User: How can a nanobody grip a surface where greasy side chains sit among arginines, lysines and exposed backbone? The target is growth factor receptor-bound protein 2 (GRB2).

Target sequence: MGSPKNYIEMKPHPWFFGKIPRAKAEEMLSKQRHDGAFLIRESESAPGDFSLSVKFGNDVQHFKVLRDGAGKYFLWVVKFNSLNELVDYHRSTSVSRNQQIFLRDIEQVPQQPTYVQALFDFD

Starting nanobody: EVQLVESGGGVVQPGGSLRLSCAASGFTISTYAMYWYRQAAGIERELIASISRDGIPNYVDSVKGRFTISRDNSENTMYLQMNSLRAEDTGLYYCAKIDPYYDKDTGFYLPIIYWGQGTLVTVSS

Predicted starting complex, target first:
Amino acid sequence: MGSPKNYIEMKPHPWFFGKIPRAKAEEMLSKQRHDGAFLIRESESAPGDFSLSVKFGNDVQHFKVLRDGAGKYFLWVVKFNSLNELVDYHRSTSVSRNQQIFLRDIEQVPQQPTYVQALFDFD
Amino acid sequence: EVQLVESGGGVVQPGGSLRLSCAASGFTISTYAMYWYRQAAGIERELIASISRDGIPNYVDSVKGRFTISRDNSENTMYLQMNSLRAEDTGLYYCAKIDPYYDKDTGFYLPIIYWGQGTLVTVSS
Repeated sequence: MGSPKNYIEMKPHPWFFGKIPRAKAEEMLSKQRHDGAFLIRESESAPGDFSLSVKFGNDVQHFKVLRDGAGKYFLWVVKFNSLNELVDYHRSTSVSRNQQIFLRDIEQVPQQPTYVQALFDFD
Repeated sequence: EVQLVESGGGVVQPGGSLRLSCAASGFTISTYAMYWYRQAAGIERELIASISRDGIPNYVDSVKGRFTISRDNSENTMYLQMNSLRAEDTGLYYCAKIDPYYDKDTGFYLPIIYWGQGTLVTVSS
């Protein structure tokens, strides 16, 4: 079933960057103008693990995306069935317990589909 | 030392009420968000209610309108008033404090969760 071209119909999220190194996430996010500019990246050393990287001031903070025994995603308390839901929740609820940091999409970065990762909207 | 002690659990008939208490020590309850979780047999703990440090409550859908979270800052104690109890509310109830932790070895922000011992609520028909 499924033509290979039908996988392109699952457009990538502007925030999913796949397996990029922490240093590259920091380089890209440091160029963003607004606090809360973010991306989700996949761990290079622990397949299936994800990280959230977020610009705040002159810094980039990294949060581990945790999984529970049922496979739900969370940063802190509230659990989600997908990375999409986790991200959307944190657009209006701070990702940080120390500062008020609300997620907002990156600007001025071309979004290229990553066909393999675009097929998996992580639930 | 952070300590949380739940109390107020017991056996109650469906439709009944219980008030749970979470006595906190080692920190000032009003300066942190606080949480109630419950655990039914064979299921992982689930969040059911929270209260922000500004006193704003939040509830999961299964308890909205039946449960009320509150706190008494002078007693350093959080409460969960449970009304219209159902059999599916049976479980071990925990209060929790969730602190940020920066793990310098991995460079990540992570939660550290402090749990109480739990208090058992049994709703039996």

Expert: It has to cover nonpolar patches while offering partners to the polar groups it shields from water. Every structure and binding outcome here is a computer prediction, not a measurement. Numbering runs sequentially along each chain, not by an antibody scheme. Each design is compared with the incumbent, the best so far.

User: Does P111→Y push the binder's affinity up or down?

Expert: Down, by prediction. P111, in the binder's CDR3 loop, rests against target L66 and W76. The tyrosine design has no reliable pose, so it is only an inference that this patch suits a compact ring.

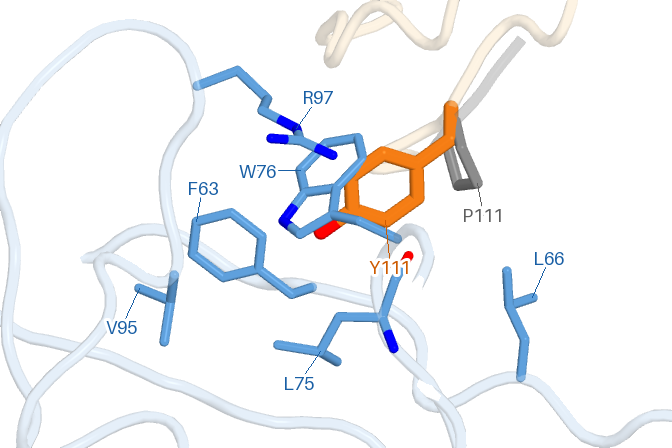
P111→Y laid onto the earlier pose, with the old side chain gray, the new one orange, and target residues, including L66, L75 and W76, blue. These views use one predicted model apiece and draw its polar contacts as dashes; some don't hold up in repeat predictions, and the text doesn't count them.

User: Does D99→E improve affinity?

Expert: No, predicted affinity drops. D99 in CDR3 only grazes target W76, and the glutamate design cannot be placed with confidence. The charge is unchanged, and the contacts do not explain the loss.

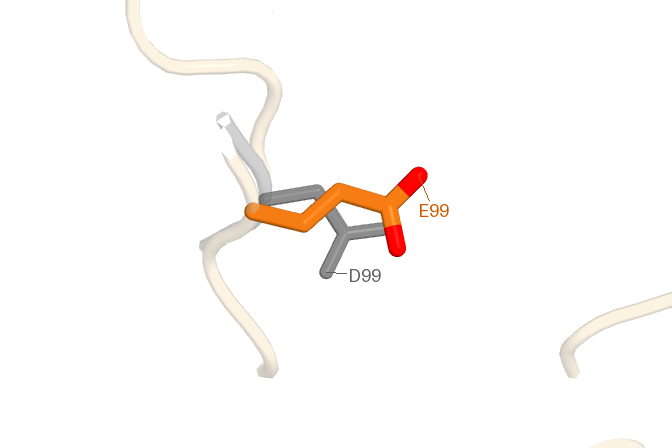
D99→E, with no target residue near enough to draw.

User: Predict the effect of Y35→L on complex formation.

Expert: Complex formation is predicted to be disfavoured. Y35 in CDR1 lies against target V77 and hydrogen-bonds to target R97. Leucine yields no dependable pose, perhaps because it lacks both the ring and the hydroxyl.

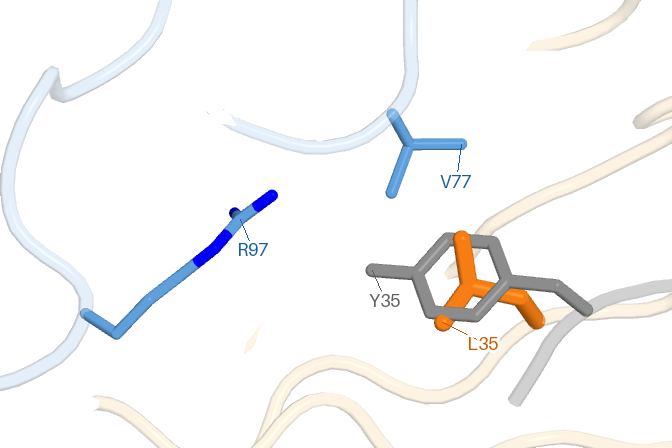
Y35→L beside target V77 and R97.

User: Could Y109→P cost the binder some grip?

Expert: Yes, the modelled grip loosens. Y109 in CDR3 touches target Q61 and F63 and pairs backbone to backbone with target H62. The proline design's placement is uncertain. Proline has neither an aromatic ring nor a backbone NH, so it probably fits this strand poorly.

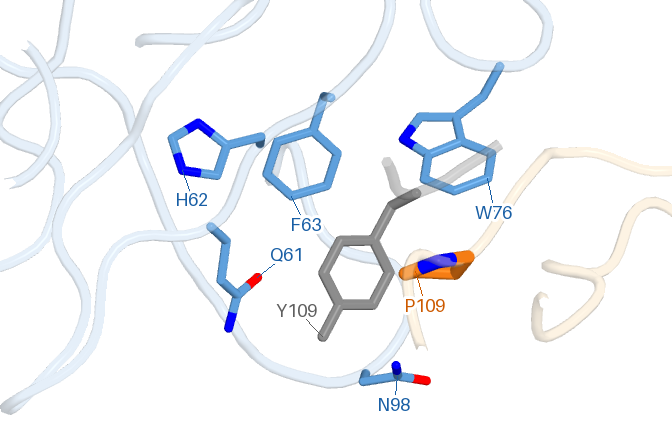
Y109→P laid onto the earlier pose, near target Q61, H62 and F63.

User: True or false: F108→L would outperform the incumbent.

Expert: True, it is predicted to bind better, and the change is kept. F108 in CDR3 contacts target S51, H62, F63 and K64, and leucine retains all but S51. Elsewhere, the backbone of binder I98 gains a hydrogen bond to target R97, while binder L110 loses its packing against target K64. The smaller hydrophobic side chain may let the loop settle differently.

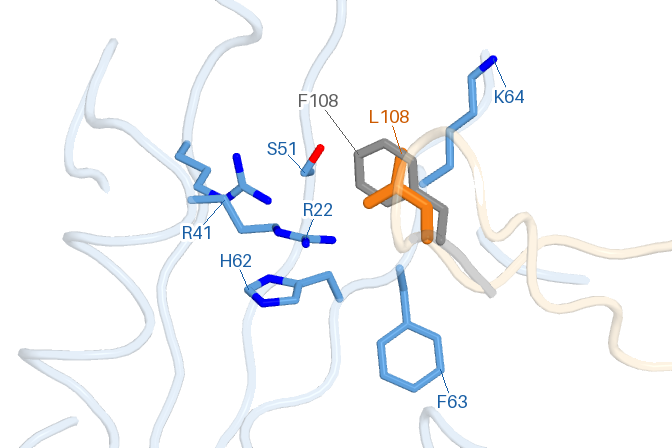
F108→L among target S51, H62, F63 and K64.

User: Which way does K104→E move affinity?

Expert: Neither way, it seems from the prediction, so the incumbent stays. Neither residue makes lasting target contact from this CDR3 position, which may be why reversing the charge matters little. The bond between binder I98 and target R97 disappears without evident cost.

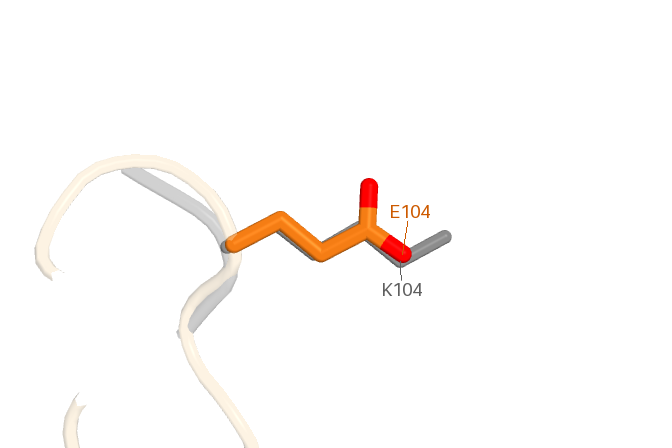
K104→E, with no target residue within drawing range.

User: Does Y35→F give better affinity?

Expert: No, computed affinity falls. Phenylalanine still meets target V77 but loses the hydrogen bond to target R97. Since only the hydroxyl is removed, that bond probably contributes.

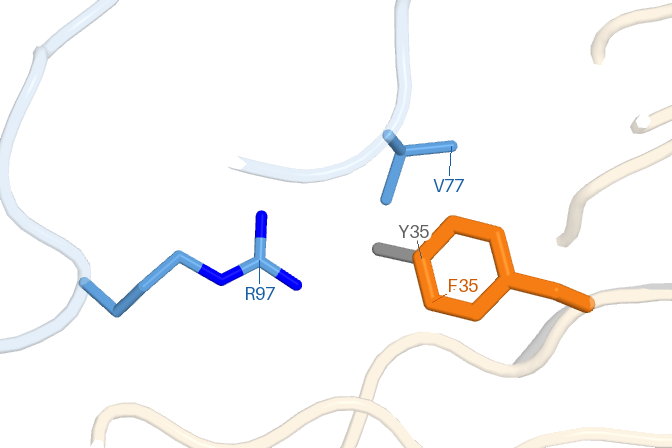
Y35→F beside target V77 and R97.

User: What should I98→V do to complex formation?

Expert: It is predicted to favour it, and V98 joins L108 in the incumbent. Before the change, this CDR3 residue holds target R97 through its backbone. Valine keeps that hydrogen bond and restores the contact with target V77 that isoleucine makes in the starting design. Being one carbon smaller, it may fit more comfortably.

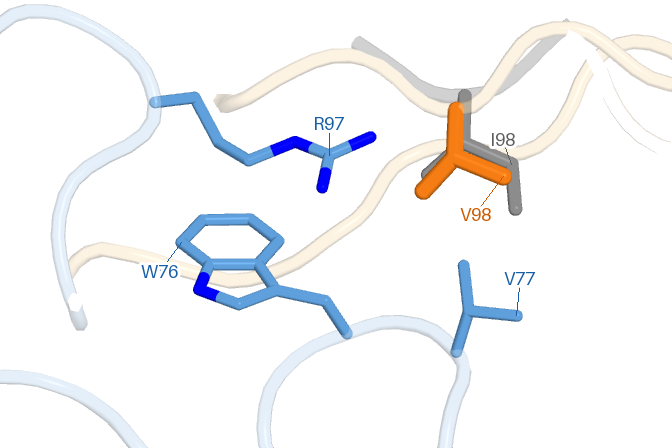
I98→V near target W76, V77 and R97.

User: Might L110→G weaken the binder's hold?

Expert: Yes, the predicted hold weakens greatly. L110 in CDR3 only brushes target K64 and W76, yet the glycine design finds no convincing pose. Such light contacts do not explain so large a loss; glycine may make the loop too flexible.

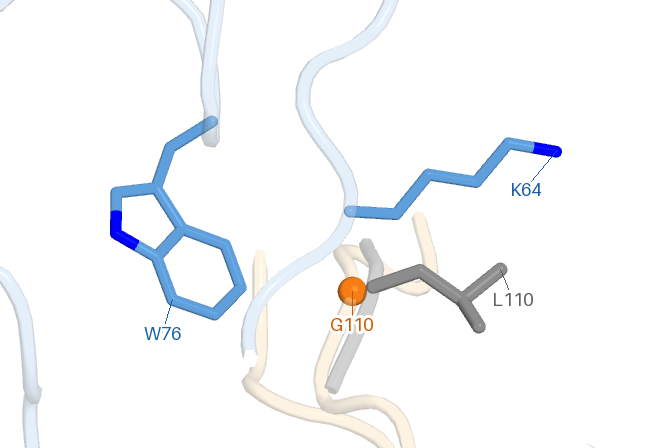
L110→G near target K64 and W76.

User: True or false: P100→D would beat the incumbent.

Expert: False, it is expected to bind far worse. P100 in CDR3 nestles against target W76 and R97, and the aspartate design has no trustworthy pose. An acid beside arginine might seem attractive, but it gives up proline's rigidity and nonpolar surface.

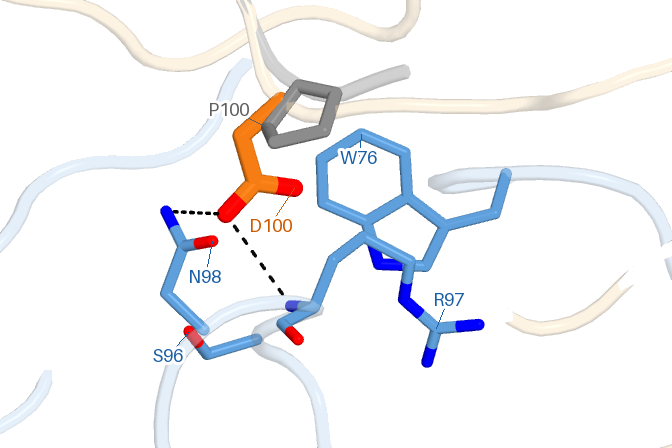
P100→D near target W76, S96, R97 and N98.

User: Does P100→W send affinity up or down?

Expert: Far down, in the prediction. No well-defined arrangement replaces proline's contacts with target W76 and R97. With both aspartate and tryptophan faring badly, the position probably needs proline's small, constrained shape.

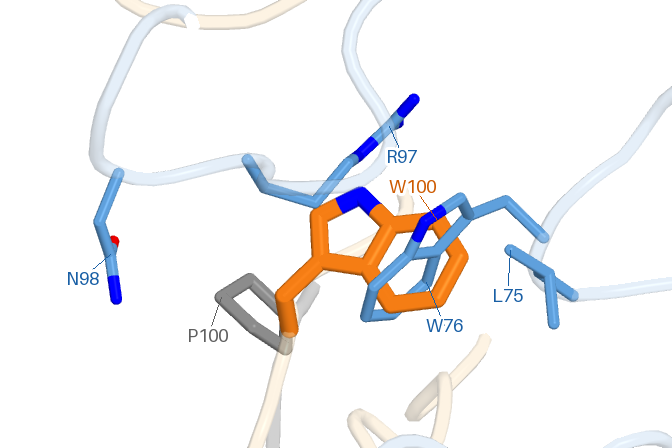
P100→W laid onto the earlier pose, near target L75, W76, R97 and N98.

User: Is affinity improved by G107→N?

Expert: No, predicted affinity drops sharply. G107 in CDR3 hydrogen-bonds through its backbone to R22, on a target helix. Asparagine keeps that bond and also leans on the arginine. Binder L110 regains contact with target K64, while binder framework residue E44 loses its hydrogen bond to the backbone of target G69. These shifts hardly explain the size of the drop; the loop may need a conformation that glycine adopts more easily.

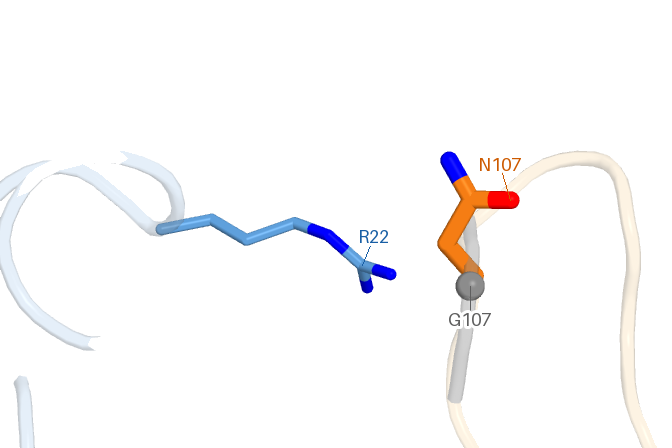
G107→N beside target R22.

User: Predict how V98→F affects complex formation.

Expert: It is predicted to be strongly disfavoured. Valine touches target V77 and bonds through its backbone to target R97, whereas phenylalanine leaves the pose unresolved. Valine's advantage over both isoleucine and phenylalanine suggests that space here is tight.

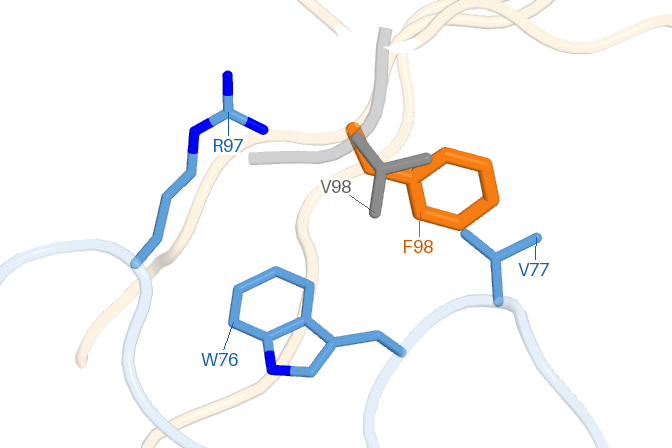
V98→F near target W76, V77 and R97.

User: Could Y109→W loosen the grip?

Expert: No, the modelled grip tightens, and W109 is carried forward. In the incumbent, Y109 pairs with the backbone of target H62 and K64 and touches target Q61 and F63. Tryptophan keeps all but the Q61 contact, and binder E44 gains packing against target G69. The broader ring may cover target F63 better, though the contacts alone do not establish why it helps.

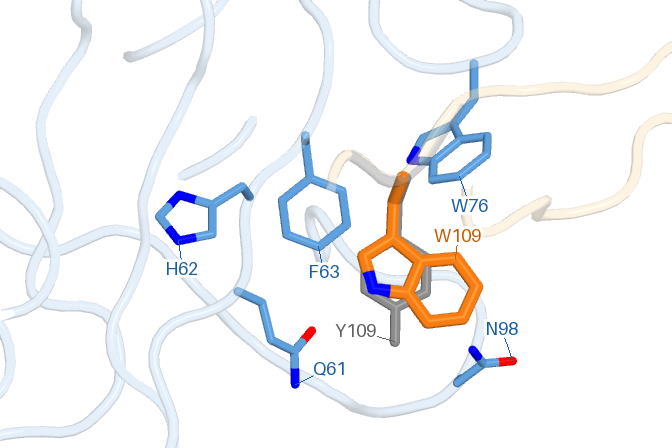
Y109→W near target Q61, H62 and F63.

User: True or false: Y35→D would bind better than the incumbent.

Expert: False, it is predicted to do far worse. Aspartate trades tyrosine's contact with target V77 and hydrogen bond to target R97 for a salt bridge to that arginine. Binder Y37 now meets target V77, and binder E44 swaps packing against target G69 for a salt bridge with target K79. Binder V98 presses against target R97 but loses its backbone bond there. The new charge pairs apparently cannot replace a ring bearing a hydroxyl.

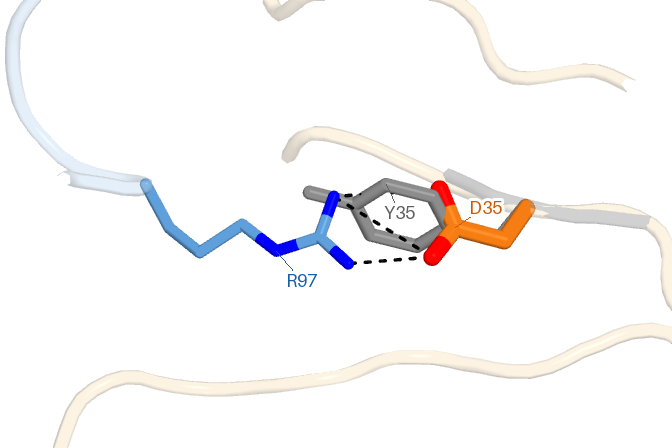
Y35→D beside target R97, with the old binder laid onto the new pose.

User: Does Y32→N raise or lower affinity?

Expert: Neither, it seems: predicted affinity is about level, and the incumbent stays. Neither side chain at this CDR1 position engages the target consistently, which fits the tie.

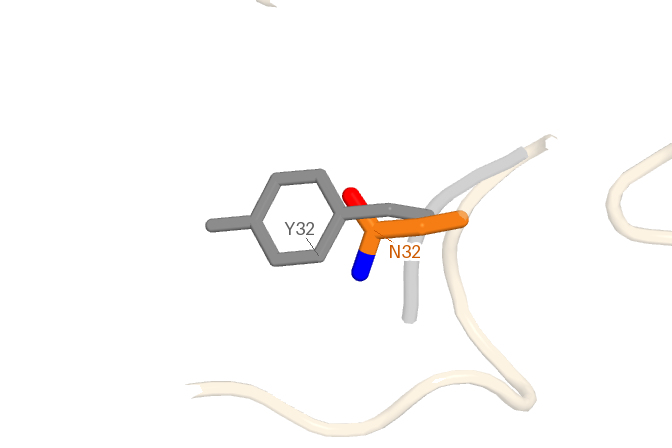
Y32→N, with no target residue close enough to show.

User: Which design is best overall?

Expert: The one carrying F108→L, I98→V and Y109→W. It is predicted to bind far better than the start, with moderate confidence in the modelled interface.

Final sequence: EVQLVESGGGVVQPGGSLRLSCAASGFTISTYAMYWYRQAAGIERELIASISRDGIPNYVDSVKGRFTISRDNSENTMYLQMNSLRAEDTGLYYCAKVDPYYDKDTGLWLPIIYWGQGTLVTVSS

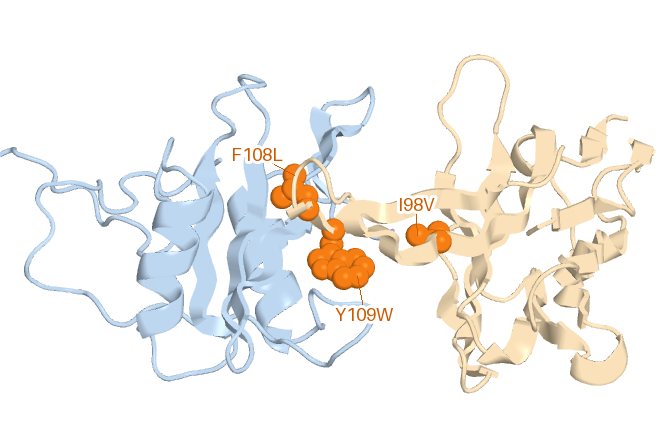
The final complex, with the target pale blue, the binder pale orange, and the changed side chains V98, L108 and W109 as orange spheres.

User: What does this target want from a binder?

Expert: The predictions favour a CDR3 that pairs its backbone with the target strand at H62 and K64, with leucine at binder position 108 and a large aromatic, preferably tryptophan, at 109. Around target L66, L75, W76, V77 and R97, they favour compact nonpolar residues: binder V98, P100 and P111. Binder Y35 appears to need both its ring, for target V77, and its hydroxyl, for target R97.

The backbones of binder T106 and G107 hold target R22, while binder framework residues E44 and L47 meet target G69 and V77 respectively. Of those four binder positions, only 107 is tested, and glycine is much preferred to asparagine.

In the binder, the predictions argue against large aromatics at 98, 100 or 111, aspartate at 35 or 100, and proline at 109. They also favour keeping D99 and L110, which seem to matter despite scarcely meeting the target.